# Replacements in a minibinder against a Kiloniella YchJ family protein

The surface covered by the binder on this YchJ family protein from Kiloniella sp. was made up of helices, neighbouring strands and loops, with aromatic and aliphatic side chains lying among charged and polar ones. The 67-residue minibinder met it with two helices and the loop between them. All structures were predicted, and every statement about binding rests on a computed assessment of their interfaces rather than on measurement.

Target sequence: MVETEMCPCGAGDPYDVCCCRFHSGLALPETAEQLMRSRYSAYVKQDVSYLRATLWPQYQKSFNELGTLLRAQDSRWLGLEVIASDRGQVTDKEGSVVFVARSVVNGVAHEQREKSLFRKKGRQWYYVKALSE

Starting binder: MSVEDMSIEELKIAIREEERILAVFEAARAKGEEDPEGFAGSNRDFEQSTKANLAALKAELARKENQ

Computed backbone of the complex, before any changes:
């Protein structure tokens, strides 16, 4: 029996029926939280093309892709916790998500808490930027 | 894994790798590429961690070579 790989995003579903759909282009995230979780899973999977493609369009050209790949490669990802969200639902055009991501880099544990802004353009959600809390 | 447990050769290899990583970030800045703050930590925090690790590696190499 092949064991099912659970999605790194922590939503509780196997990867193949969770973030894999978004990474493969078979589906688009429907909410800001889904996008945020899919971007976390992309870091774990080292899918920097997905990370660039889901940045707010005006930021895609200048994205430091190689540096981001190196960070994803050198990080041991421990988990993602979604703390709160404001808007960002199926019918919204904008929303924010507060999360905590945990990792180990060079033997040192890191805990990154962020409030992130997401916006919808057409049918796609994009990551815009970190906000102050 | 403690730097104190690394051989001189392992230290030299690790030093070269950390220096390569830092050069990537320096080149990106020279080209005007951006490190968008966000999600799953910051490239800025990663670069700082890399600098700290490089300093620790160099200090241990110097200690082992000075005996």

Each variant was made from, and compared with, the best design so far, called the parent. Replacements always refer to the binder.

## 1. Positions 25, 34 and 46

F25->M + E34->K + F46->I was predicted to be strongly deleterious. In the parent, F25 lay against target G67, E34 made backbone hydrogen bonds to target S62 and N64, and F46 contacted target L70, R71, D74 and V105. The variant could not be placed reliably, and no single replacement could be blamed.

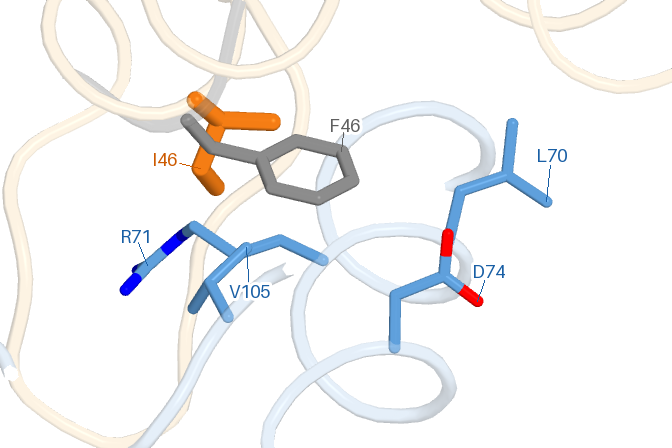
F46->I laid onto the parent's pose beside target L70, R71, D74 and V105, with the old side chain gray, the new one orange and target residues blue. Each close-up shows one of several predicted models, with close polar atoms joined by dashes; a bond that most other predictions lack is treated as absent in the text.

## 2. Positions 34, 40 and 43

Computed binding fell sharply with E34->L + A40->S + N43->R. In the parent, A40 touched target W77 and made a backbone hydrogen bond to target R71, while N43 hydrogen-bonded to target T68 and R71. The variant's placement was too uncertain to show what became of these contacts.

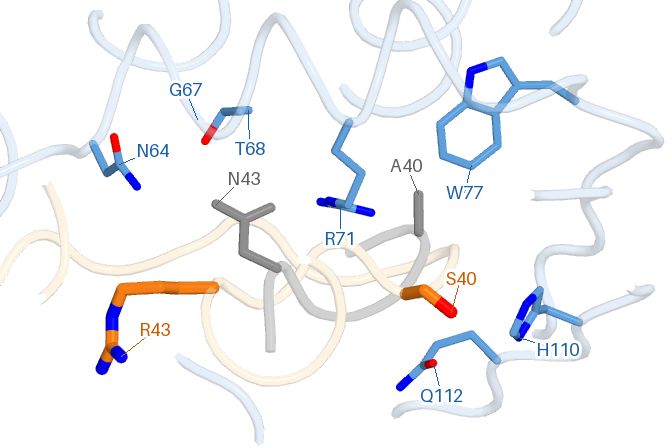
A40->S + N43->R laid onto the parent's pose near target T68, R71 and W77.

## 3. Position 39

F39->V came out far behind in the prediction. The loop phenylalanine had nestled among target M36, R39, Y40, Y43 and F99, its backbone hydrogen-bonded to target E114. Valine only grazed target K129 and A130 as the binder moved, suggesting that it was too small to fill this largely aromatic pocket.

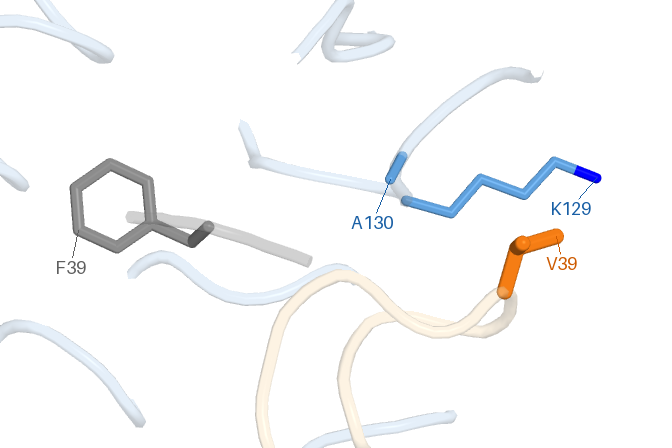
F39->V near target K129 and A130, with the parent laid onto the new pose.

## 4. Position 33

E33->L was predicted to bind more tightly and became the parent. Leucine, like glutamate, rested against target S62 and N64; binder E34 gained contact with S62, and binder A28 lost contact with N64. An uncharged side chain may be easier to bury there, although these small differences did not establish a cause.

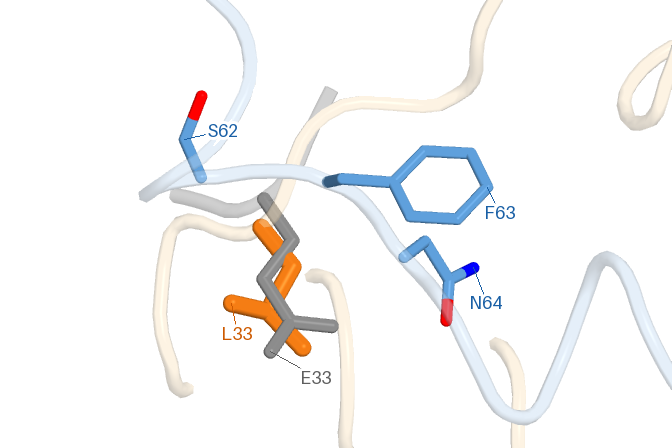
E33->L beside target S62, F63 and N64.

## 5. Position 25

F25->L was predicted to bind much more weakly. Both side chains, in the first helix, touched target G67, and binder G38 even gained a backbone hydrogen bond to target Q112. The contacts left the loss unexplained, though a flat ring may cover a helical glycine better than a branched chain does.

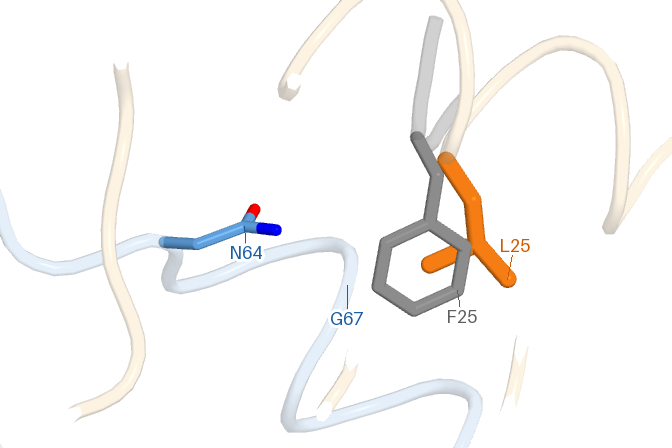
F25->L beside target N64 and G67.

## 6. Position 41

G41->M was predicted to be neutral. Where the loop glycine had only brushed target R71 and Q112, methionine reached target V105 and H110 and made a backbone hydrogen bond to R71. Binder A40 lost target W77 while binder F39 gained it. The added contact brought no net advantage, and the parent was kept.

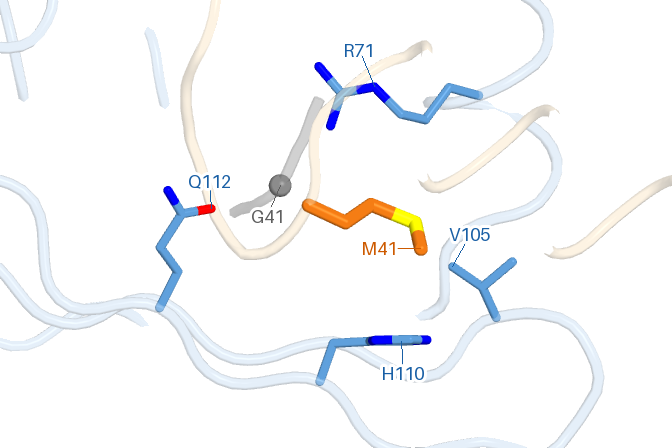
G41->M among target R71, V105, H110 and Q112.

## 7. Positions 18, 33 and 41

Computed binding was essentially unchanged by E18->Q + L33->E + G41->A, which was not carried forward. Q18 removed a negative charge close to target D74, E33 still lay against target S62 and N64, and A41 made no lasting contact. Relief of charge repulsion may have offset the loss of leucine, but the effects were not separated.

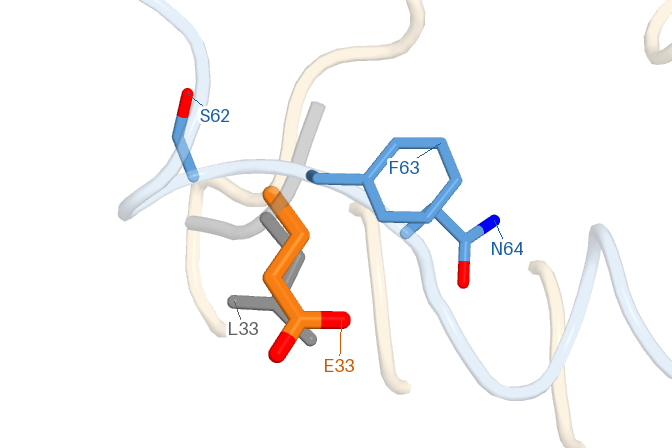
L33->E beside target S62, F63 and N64.

## 8. Position 38

The prediction placed G38->H behind the parent. The loop glycine had made marginal contact with target E114 and Y127, and histidine added only glancing contact with target Y43 and R71. It may have constrained the backbone next to binder F39 while offering little in return.

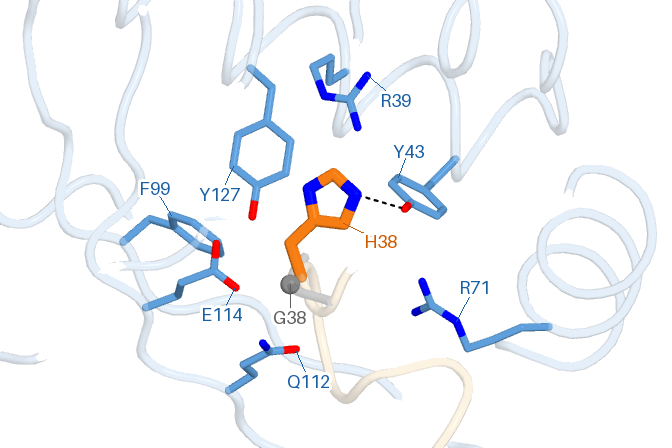
G38->H near target Y43, R71, E114 and Y127.

## 9. Positions 36, 39 and 46

P36->F + F39->W + F46->W was predicted to bind far worse. The binder moved, and position 36 exchanged target F63 for Y59. W39 kept target Y40, Y43 and F99 and found new neighbours, but lost M36, R39 and the hydrogen bond to E114. W46 touched target R71 and W77, leaving L70, D74 and V105. Together, the larger rings probably did not fit the original arrangement.

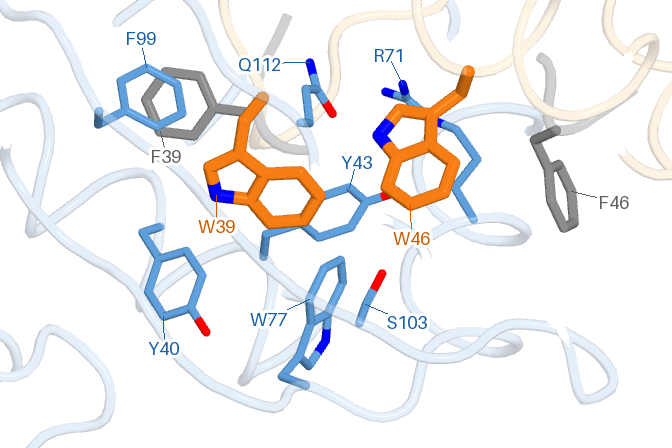
F39->W + F46->W near target Y40, Y43, R71, W77 and F99.

## 10. Position 46

F46->L lowered computed binding greatly. The phenylalanine, in the second helix, had spanned target L70, R71, D74 and V105, whereas leucine scarcely reached R71. The binder was displaced, and its I21 lost target L70. Hydrophobicity alone appeared insufficient without the reach and flat face of a ring.

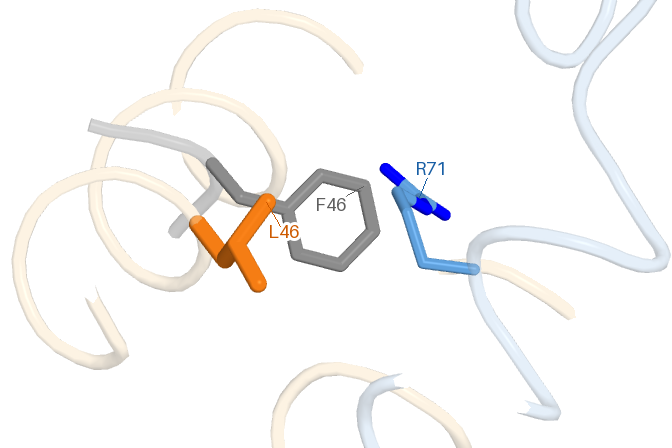
F46->L near target R71, with the parent laid onto the new pose.

## 11. Position 50

T50->S made no appreciable difference to predicted binding, so the parent stood. Threonine in the second helix had only skimmed target N106, and serine made no persistent contact. Binder N53 also lost touch with N106, suggesting that this edge of the interface had some slack.

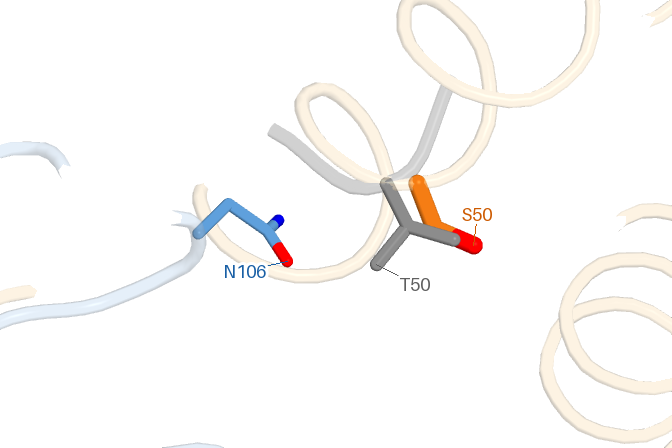
T50->S near target N106.

## 12. Position 32

The prediction for G32->S was strongly deleterious. The loop glycine had lain just within reach of target S62; serine made no stable contact, and the binder adopted a different pose. Glycine permits backbone angles that other residues disfavor, so it may have been needed to shape the loop.

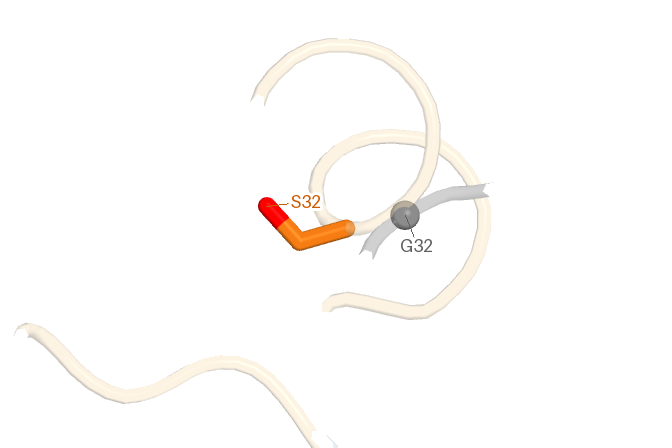
G32->S, with no target residue close enough to be drawn.

## 13. Position 43

With N43->E, the design was predicted to bind much worse. Asparagine's hydrogen bonds to target T68 and R71 gave way to one with target N64. Binder D35 switched from N64 to T68 and R71, and binder E37 came close to the like-charged target E114. The longer, charged side chain apparently upset the local polar network.

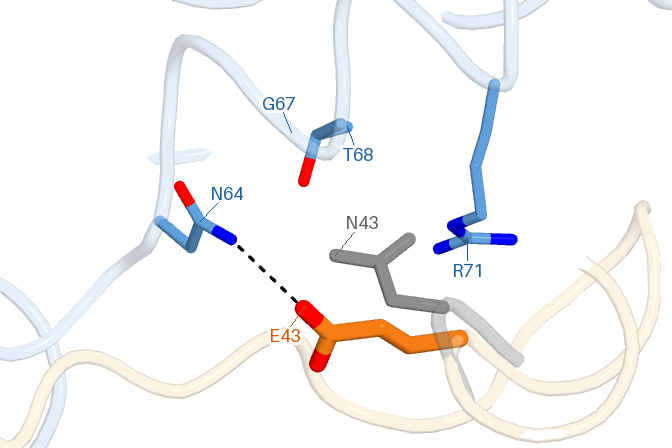
N43->E beside target N64, G67, T68 and R71.

## 14. Position 42

S42->F finished far behind the parent in the prediction. The loop serine had hardly touched target R71. Phenylalanine lay against target R71, W77, A101 and Q112, with a backbone hydrogen bond to R71, but binder A40 lost W77. The ring may have crowded the loop despite its extra contacts.

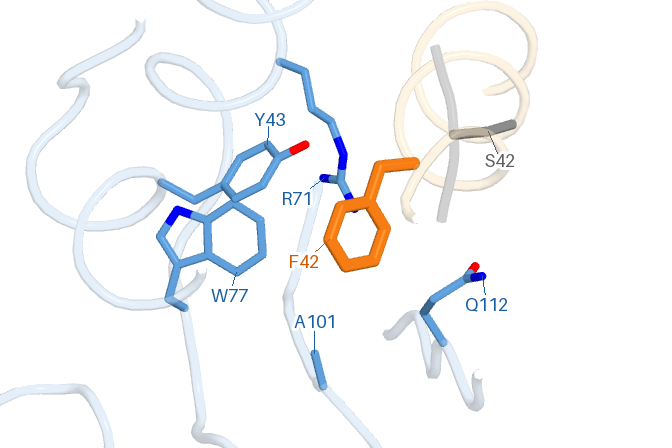
S42->F among target R71, W77, A101 and Q112.

## 15. Position 43

Computed binding dropped steeply with N43->R. Arginine lost the hydrogen bonds to target T68 and R71 and found no steady partner, while the repositioned binder loop lost contacts with target F63, Y127 and W77. Since glutamate had also fared poorly, this site seemed to suit a short, neutral amide over a long side chain of either charge.

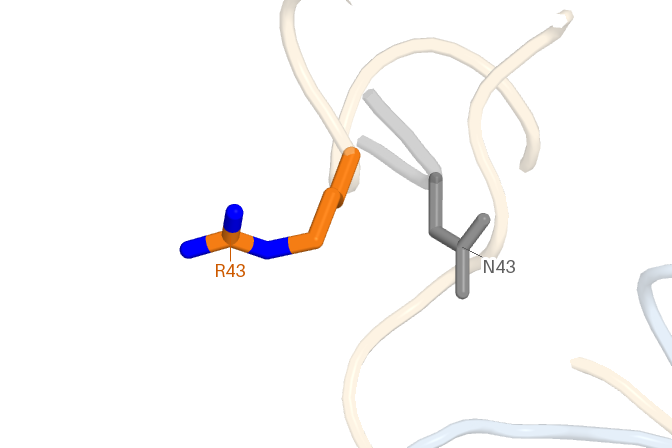
N43->R with the parent laid onto the new pose and no target residue close enough to be drawn.

## 16. Positions 37, 46 and 53

E37->D + F46->Y + N53->H came out ahead in the prediction and became the parent. D37 kept the backbone hydrogen bond to target Y127. Y46 preserved the ring's contacts and added a hydrogen bond to target D74. H53 still touched target N106 and now hydrogen-bonded to it, while binder S49 ceased to. The new hydrogen bonds may have helped, but no replacement was tested alone.

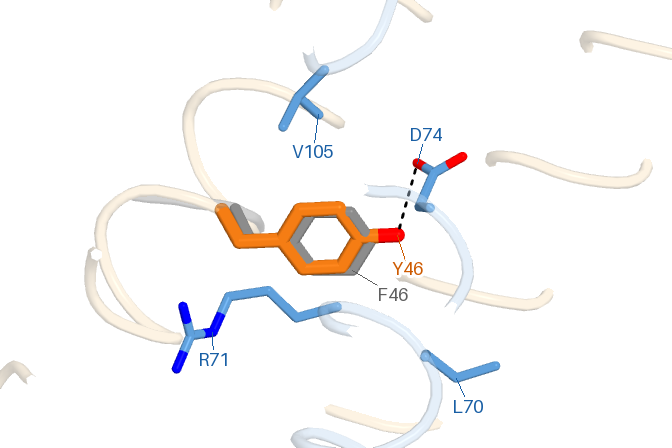
F46->Y beside target L70, R71, D74 and V105.

## 17. Position 35

The predicted effect of D35->G was neutral, and aspartate was retained. Its hydrogen bond to target N64 was replaced by a backbone hydrogen bond to target S62, and binder P36 moved from target F63 to Y59. The loop appeared able to trade one set of contacts for another.

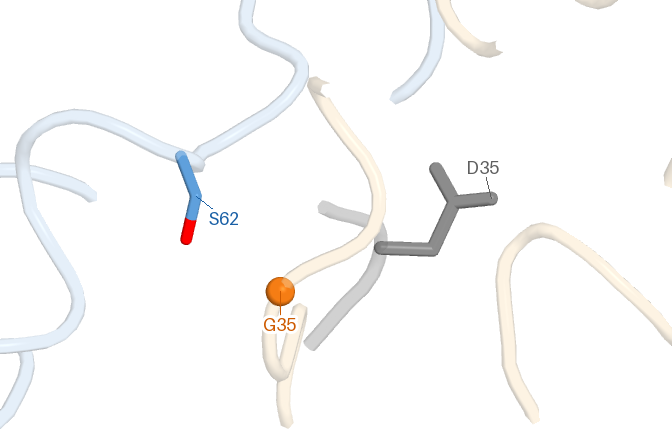
D35->G near target S62, with the parent laid onto the new pose.

## 18. Positions 18, 34 and 46

E18->K + E34->G + Y46->F drew level with the parent in the prediction and was not adopted. K18 formed a salt bridge with target D74 and a hydrogen bond to target N106. G34 kept the backbone bond to target S62 but not N64, and F46 kept the ring's contacts without the hydrogen bond to D74. Gains and losses may have cancelled.

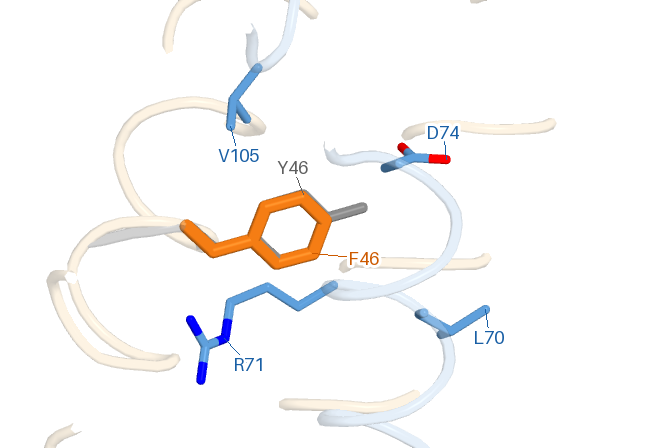
Y46->F beside target L70, R71, D74 and V105.

## 19. Position 34

E34->Q left computed binding about where it was, and the parent was kept. Glutamine preserved the contact with target S62 and the backbone hydrogen bonds to target S62 and N64. Those bonds use main-chain atoms, which probably explains why the charge mattered little.

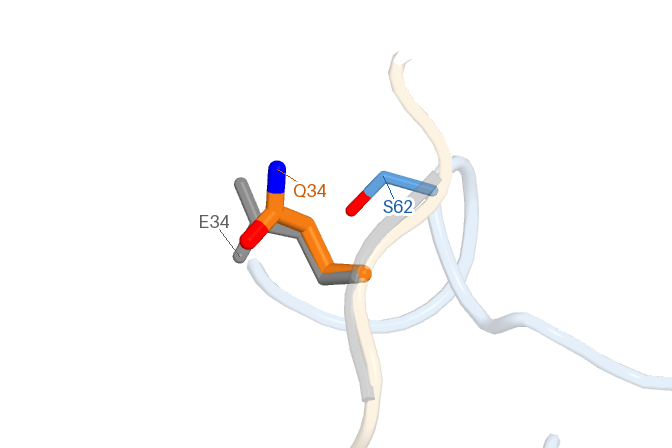
E34->Q beside target S62.

## The final design and the target's preferences

The best design was variant 16, carrying E33->L + E37->D + F46->Y + N53->H. It was predicted to bind far better than the starting design, with a confidently modelled interface.

Final binder: MSVEDMSIEELKIAIREEERILAVFEAARAKGLEDPDGFAGSNRDYEQSTKAHLAALKAELARKENQ

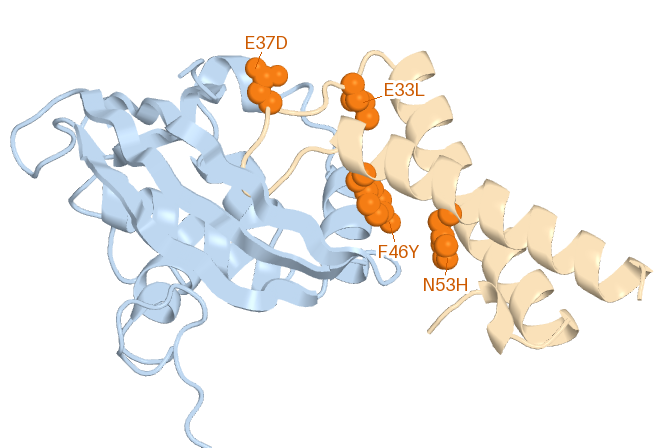
The final complex, with the target pale blue, the binder pale orange and side chains that differ from the start shown as orange spheres.

The predictions favored aromatic side chains at three binder positions: phenylalanine at 39 in the pocket of target M36, R39, Y40, Y43 and F99; tyrosine or phenylalanine at 46 across target L70, R71, D74 and V105; and phenylalanine at 25 over target G67. They also favored asparagine at 43, hydrogen-bonded to target T68 and R71, and leucine at 33 against target S62 and N64. D37 and H53 were supported only in combination with Y46.

The predictions argued against smaller aliphatic residues in place of the rings, long charged residues at 43, enlarging several interface side chains together, and added bulk at binder G32, G38 or S42. Binder positions 34, 35, 41 and 50 tolerated the single replacements tried. Overall, computed binding favored well-fitted rings and a loop free to keep its shape, and extra contacts alone did not ensure a gain.